A binder for this site on quinol monooxygenase from Enterobacterales has two kinds of chemistry to satisfy. An exposed strand offers backbone hydrogen bonds, while the helices beside it present a hydrophobic patch bordered by charged side chains. The starting design is a 64-residue minibinder that lays a strand along the first and a helix across the second.

Target sequence: MSEVKIVATLTPLPEHLDAVRHAAKAMVPLTHQEAGCLQYDLHESRAIADVRVLANEGKVSFVFIERWKSEDDLKKHVAMPYHDDFLAILDGKLESLNVQRLRAL

Starting binder: SREEAFRAMLARFRAQAKAAGEAAKRTGSSPVVDDNIDVRGDNLKAVVDVIFENIFEAAKIARQ

The two are predicted to dock like this:
Amino acid sequence: MSEVKIVATLTPLPEHLDAVRHAAKAMVPLTHQEAGCLQYDLHESRAIADVRVLANEGKVSFVFIERWKSEDDLKKHVAMPYHDDFLAILDGKLESLNVQRLRAL
Amino acid sequence: SREEAFRAMLARFRAQAKAAGEAAKRTGSSPVVDDNIDVRGDNLKAVVDVIFENIFEAAKIARQ
């Protein structure tokens, strides 16, 4: 079984930016306690405006860069009560969600 | 209906997972999945459940 590499990108509604940042930051120490967690790092990013969109400020997103020992370990993470609590806090506060599973070259 | 719309979304994601899994199988590698969803109108928990089901299904297909 190979590692599972995930990038999860959360784009908050602007009025909920601080609430989402706070909740996302709280996930980091909890997730690091999981034996199957090899990497779980939170980043903040800001999209550069599309050339077709004049004078708009780029959106702020929160990016989790994750490595898991196995698919079963990722399943365990998604099933944690604190993961459900996190989604409950975020419910209604996101514009979009992107989740990528990556392959190393 | 809401149930019908949810099933249609699930069917679309499963088709994408199948394509990703088959592609990974051909190269003997991990599947590449990219799910981007407007979540303003949907229950976030339900959406996240579908996303991860999609990732796991692609991996299952890749191993066949």

All structures and outcomes here come from a model's assessment of the interface, with nothing measured experimentally. Each step makes substitutions in the reference, the best binder so far.

## Step 1: Ser29

Binder loop residue Ser29 only grazes target Arg103. What does arginine in its place do?

Result: The substitution is predicted to be tolerated, and the reference stands. Arg29 lies against target Arg103 and hydrogen-bonds to the Ala104 backbone, perhaps offsetting the repulsion between like charges.

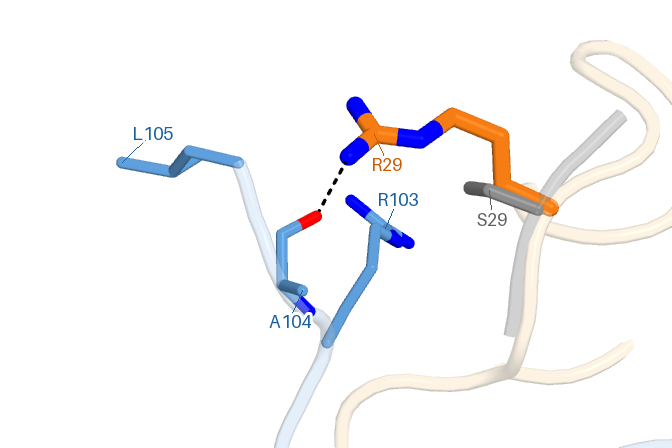
Arginine (orange) in place of Ser29 (gray), with target Arg103, Ala104 and Leu105 (blue). Throughout, dashed lines are the polar contacts of just the one model drawn; a bond that most other predictions lack is treated as absent in the text.

## Step 2: Phe52

Phe52, in the binder's second helix, rests on target Leu74, Val78 and Val99. How does methionine fare there?

Result: The variant ranks lower and is dropped. Met52 misses target Val99, and binder Val33 loses its backbone bond to target Arg101. The ring may help seat this version of the binder.

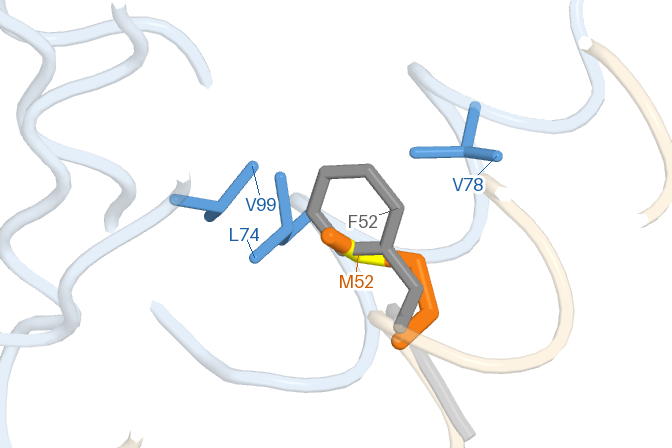
Methionine in place of Phe52, with target Leu74, Val78 and Val99.

## Step 3: Asn36 and Arg40

Strand residue Asn36 touches target Asn98, and loop residue Arg40 touches target Leu13 and Glu95. What follows from leucine in place of Asn36 and valine in place of Arg40?

Result: The pair is predicted to be severely damaging and is discarded. The binder cannot be placed reliably, so neither new contacts nor individual blame can be assigned.

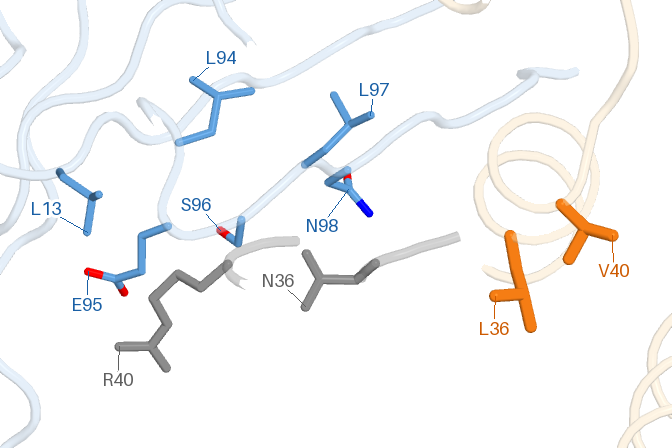
Leucine and valine in place of Asn36 and Arg40, overlaid on the reference pose, with target Leu13 and Leu94 through Asn98.

## Step 4: Asp34

On the binder's strand, Asp34 hydrogen-bonds to target Asn98 and contacts Gln100. What if serine takes its place?

Result: The substitution is predicted to be harmless, leaving the reference unchanged. Ser34 keeps only the Gln100 contact, suggesting that the hydrogen bond is dispensable.

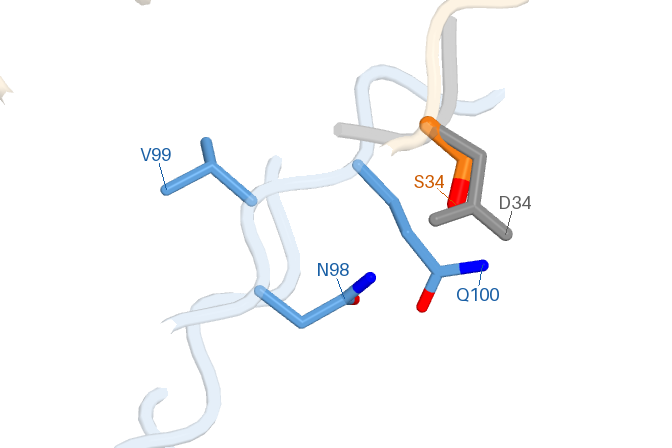
Serine in place of Asp34, with target Asn98, Val99 and Gln100.

## Step 5: Ile37

Strand residue Ile37 pairs with target Leu97, backbone to backbone. How does valine compare?

Result: The modelled interface improves greatly, and this becomes the reference. Val37 keeps the pairing, while binder Ile55 leaves target Arg101. These contacts do not explain the gain, though a smaller, still beta-branched side chain may fit more easily.

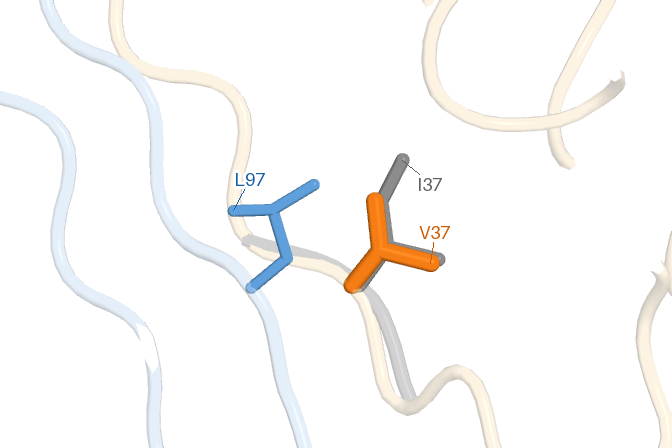
Valine in place of Ile37, with target Leu97.

## Step 6: Ser30

Loop residue Ser30 makes a backbone hydrogen bond to target Arg103. What does proline do in its place?

Result: It is expected to hurt badly, and the reference stays. Pro30 touches Arg103, but binder positions 29 and 30 both lose their hydrogen bonds to it, possibly because proline constrains the loop.

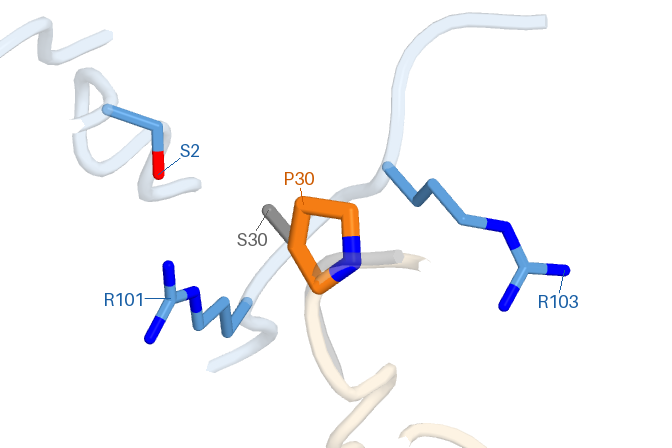
Proline in place of Ser30, with target Ser2, Arg101 and Arg103.

## Step 7: Ser30 and Asp35

Ser30 bonds to target Arg103, and the strand backbone at Asp35 bonds to target Asn98 and Val99. What about proline in place of Ser30 with phenylalanine in place of Asp35?

Result: The pair ranks higher and becomes the reference. Pro30 touches Arg103, Phe35 keeps both backbone bonds, and binder Val33, Val37 and Arg40 gain interactions with target Arg101, Leu97 and Glu95, respectively. Since proline alone ranks far lower, phenylalanine makes the difference, perhaps by favoring an extended strand.

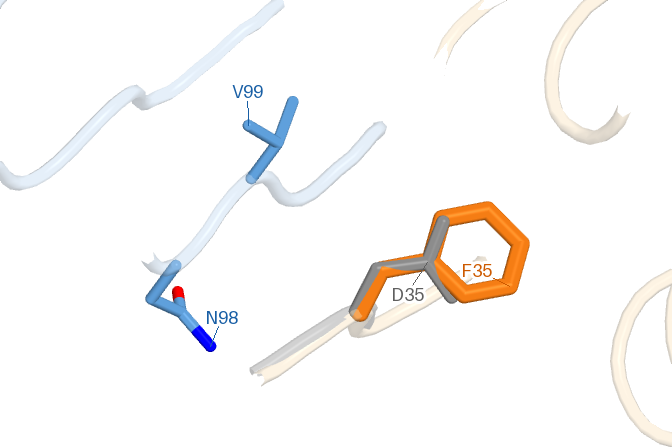
Phenylalanine in place of Asp35, with target Asn98 and Val99.

## Step 8: Ser29

Ser29, now beside proline, rests against target Arg103. How does arginine fare in this setting?

Result: The ranking is about level, so the reference holds. Arg29 again bonds to the backbone of target Ala104, plausibly balancing repulsion from Arg103.

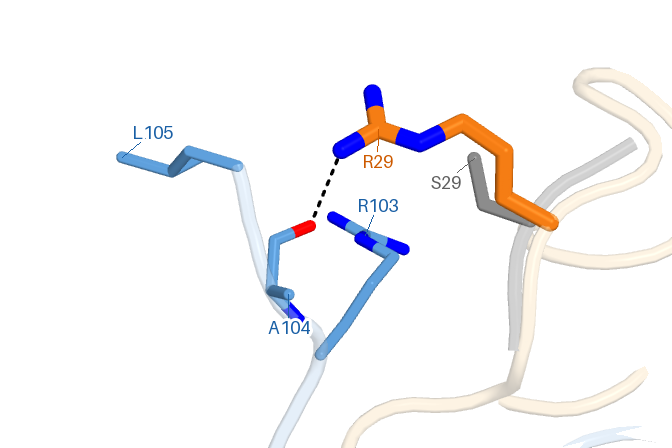
Arginine in place of Ser29, with target Arg103, Ala104 and Leu105.

## Step 9: Leu10 and Ser29

Leu10, in the binder's first helix, has no lasting target contact, while Ser29 touches target Arg103. What comes of glutamate in place of Leu10 and arginine in place of Ser29?

Result: Together they are predicted to be tolerated, but are not kept. Arg29 repeats its earlier contacts, and Glu10 stays off the interface, which probably limits its influence.

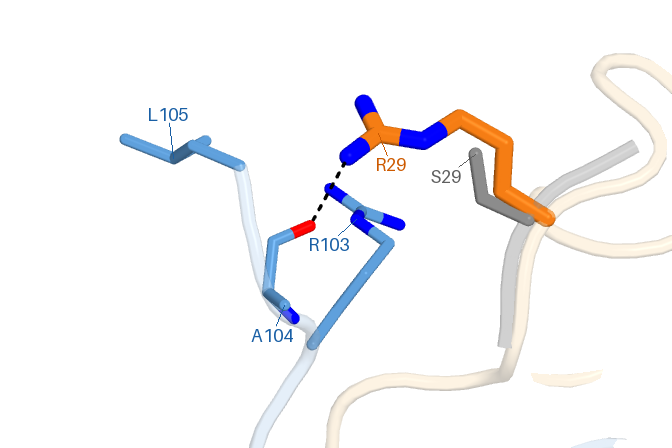
Arginine in place of Ser29, beside target Arg103, Ala104 and Leu105.

## Step 10: Ser29 and Phe56

Ser29 meets target Arg103, and helix residue Phe56 covers target Glu71, Leu74 and Lys75. What happens with glutamate in place of Ser29 and histidine in place of Phe56?

Result: The modelled interface rates about the same, and the reference remains. Glu29 touches Arg103, and His56 retains only Lys75. New contacts from binder Phe52 to target Val99 and binder Ala59 to target Glu71 may compensate.

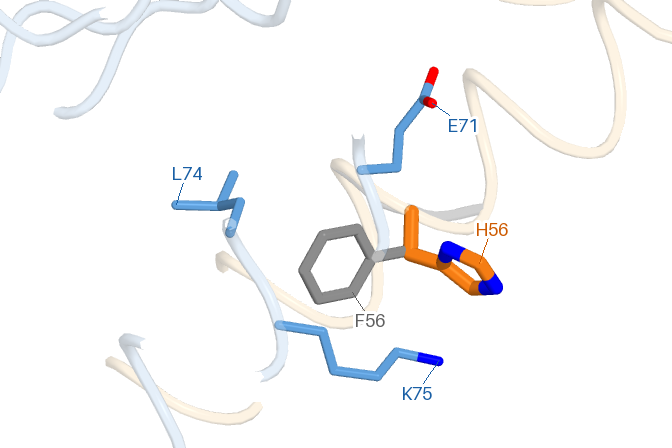
Histidine in place of Phe56, with target Glu71, Leu74 and Lys75.

## Step 11: Asp34 and Phe52

Asp34 engages target Asn98 and Gln100, while Phe52 now touches only target Leu74 and Val78. What about asparagine in place of Asp34 and methionine in place of Phe52?

Result: The pair is predicted to be harmless, though not adopted. Both residues preserve those contacts. Unlike in step 2, position 52 has no contact with target Val99 to lose, which may explain the difference.

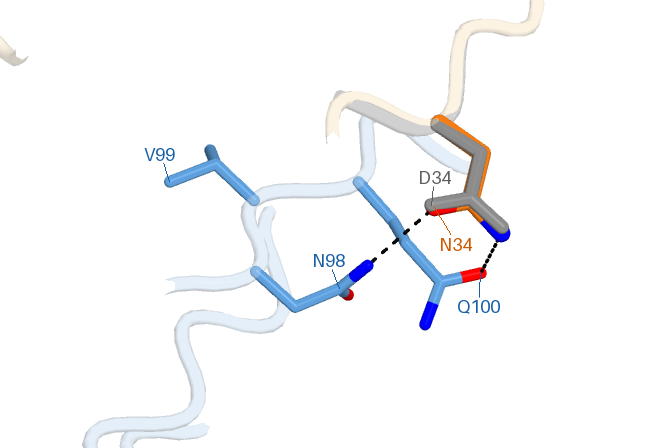
Asparagine in place of Asp34, with target Asn98, Val99 and Gln100.

## Step 12: Asp34 and Phe35

Asp34 contacts target Asn98 and Gln100, and the Phe35 backbone bonds to target Asn98 and Val99. How do leucine in place of Asp34 and methionine in place of Phe35 fare?

Result: The modelled interface deteriorates, and the reference stands. Both hydrogen bonds to Asn98 vanish, as does packing by binder Val33 and Val37. The strand may sit less snugly, but either substitution could be responsible.

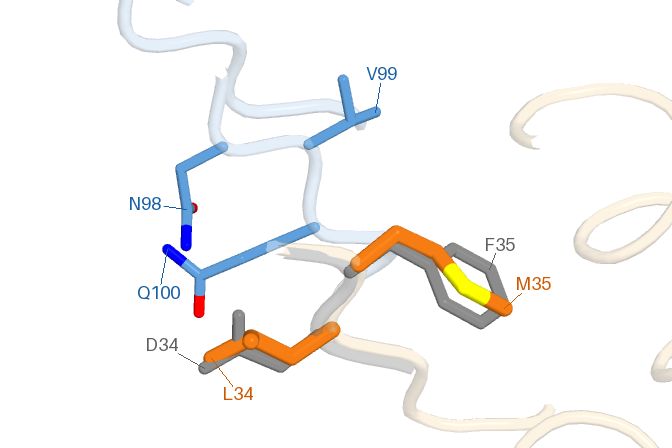
Leucine and methionine in place of Asp34 and Phe35, with target Asn98, Val99 and Gln100.

## Step 13: Asp34 and Ala62

Asp34 meets target Asn98 and Gln100, whereas helix residue Ala62 has no consistent partner. What do asparagine in place of Asp34 and phenylalanine in place of Ala62 do?

Result: They are predicted to be tolerated, without displacing the reference. Asn34 adds a hydrogen bond to Gln100, apparently of little value, and Phe62 finds no steady target contact.

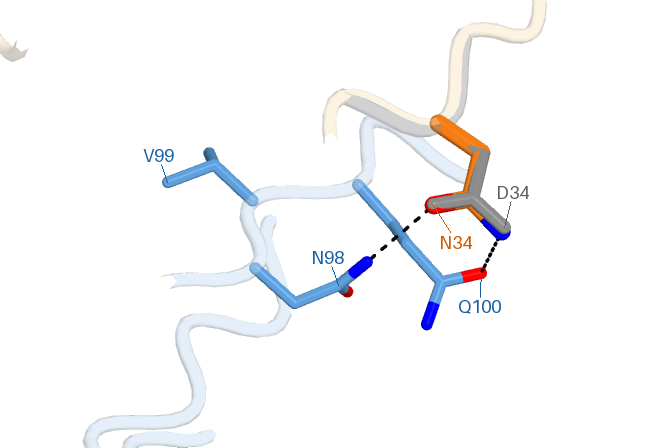
Asparagine in place of Asp34, beside target Asn98, Val99 and Gln100.

## Step 14: Phe35 and Val37

Phe35 bonds to target Asn98 and Val99, and Val37 both pairs with and nestles against target Leu97. What follows from methionine in place of Phe35 and leucine in place of Val37?

Result: The variant ranks far lower and is dropped. The backbone bonds survive, but Leu37 loses the packing against Leu97. Leucine's size and branching may fit poorly, although its effect is not separated from methionine's.

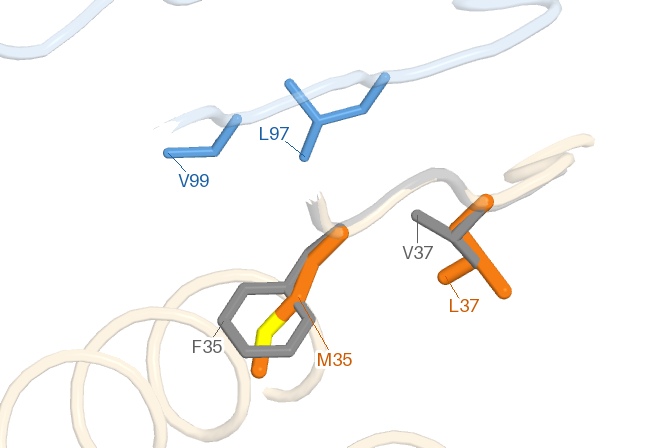
Methionine and leucine in place of Phe35 and Val37, with target Leu97 and Val99.

## Step 15: Ser29 and Asp42

Ser29 touches target Arg103, and loop residue Asp42 just brushes target Asp91. What about arginine in place of Ser29 with leucine in place of Asp42?

Result: The pair is predicted to be advantageous and becomes the reference. Arg29 lies against Arg103, and Leu42 hardly reaches Asp91. Arginine alone is neutral in step 8, which points to leucine, perhaps because it removes a negative charge near another.

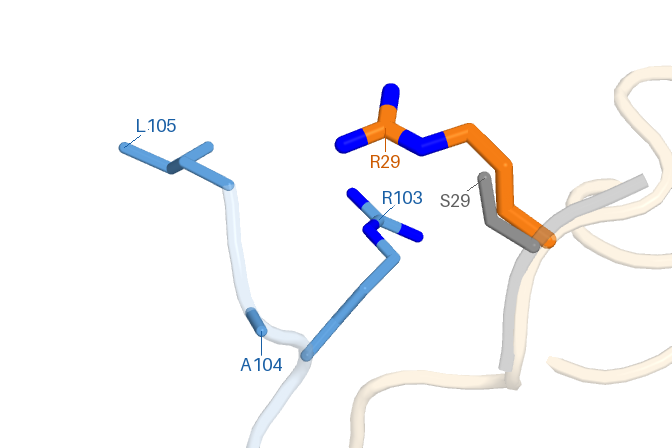
Arginine in place of Ser29, near target Arg103, Ala104 and Leu105.

## Step 16: Arg29 and Asp34

Arg29 adjoins target Arg103, and Asp34 engages target Asn98 and Gln100. How do leucine in place of Arg29 and serine in place of Asp34 compare?

Result: They are expected neither to help nor to hurt, so the reference holds. Both keep the same partners, suggesting that neither charge is essential.

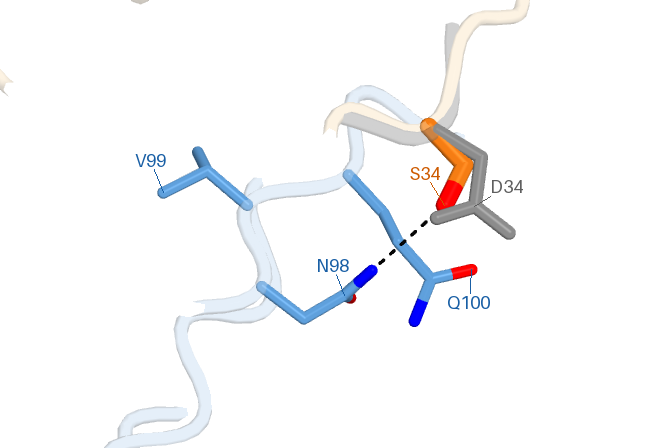
Serine in place of Asp34, beside target Asn98, Val99 and Gln100.

## Step 17: Arg29 and Pro30

Both loop residues touch target Arg103, with Pro30 adding a backbone hydrogen bond. What happens with glutamate in place of Arg29 and asparagine in place of Pro30?

Result: The pair ranks about level and is not kept. Glu29 forms a salt bridge with Arg103, while Asn30 keeps the backbone bond and reaches target Ser2 and Arg101. Competition from water may limit what the new polar contacts offer.

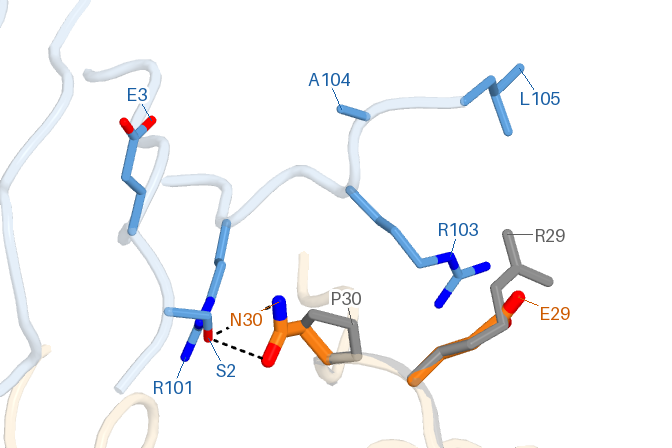
Glutamate and asparagine in place of Arg29 and Pro30, with target Ser2, Arg101 and Arg103.

## What the target wants

The best design comes from step 15 and ranks far above the start, carrying Arg29, Pro30, Phe35, Val37 and Leu42.

Final binder: SREEAFRAMLARFRAQAKAAGEAAKRTGRPPVVDFNVDVRGLNLKAVVDVIFENIFEAAKIARQ

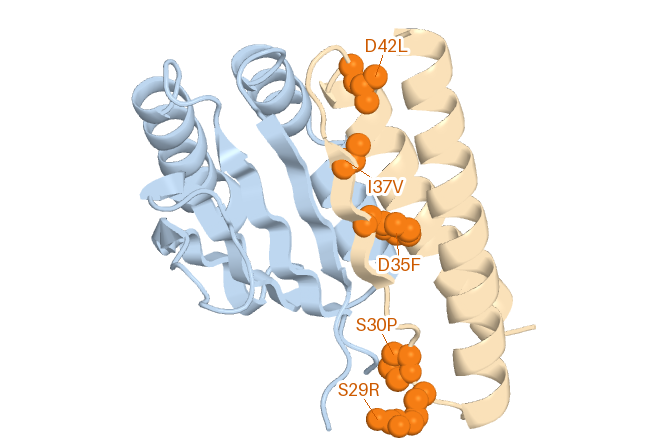
The final complex, with the target pale blue, the binder pale orange and the substituted side chains as orange spheres.

The predictions favor a binder whose backbone at positions 33, 35, 37 and 39 pairs with target Arg101, Val99, Leu97 and Glu95. Side chains matter even where those bonds persist: compact valine is preferred at 37, and phenylalanine at 35, at least alongside Pro30.

Hydrophobic binder residues Leu44, Val48, Ile51 and Phe52 cover the patch that includes target Leu74, Val78, Leu87 and Leu97. At its edges, binder Lys45 and Arg63 form salt bridges with target Asp84 and Glu71. Of these binder positions only 52 is varied, and phenylalanine is the safer choice. Leucine appears preferable to aspartate at 42, while 29 and 34 accept varied chemistry.

The predictions argue against larger aliphatic residues at 37, proline at 30 without Phe35, the tested pairs containing Met35, and replacing Asn36 and Arg40 together with leucine and valine.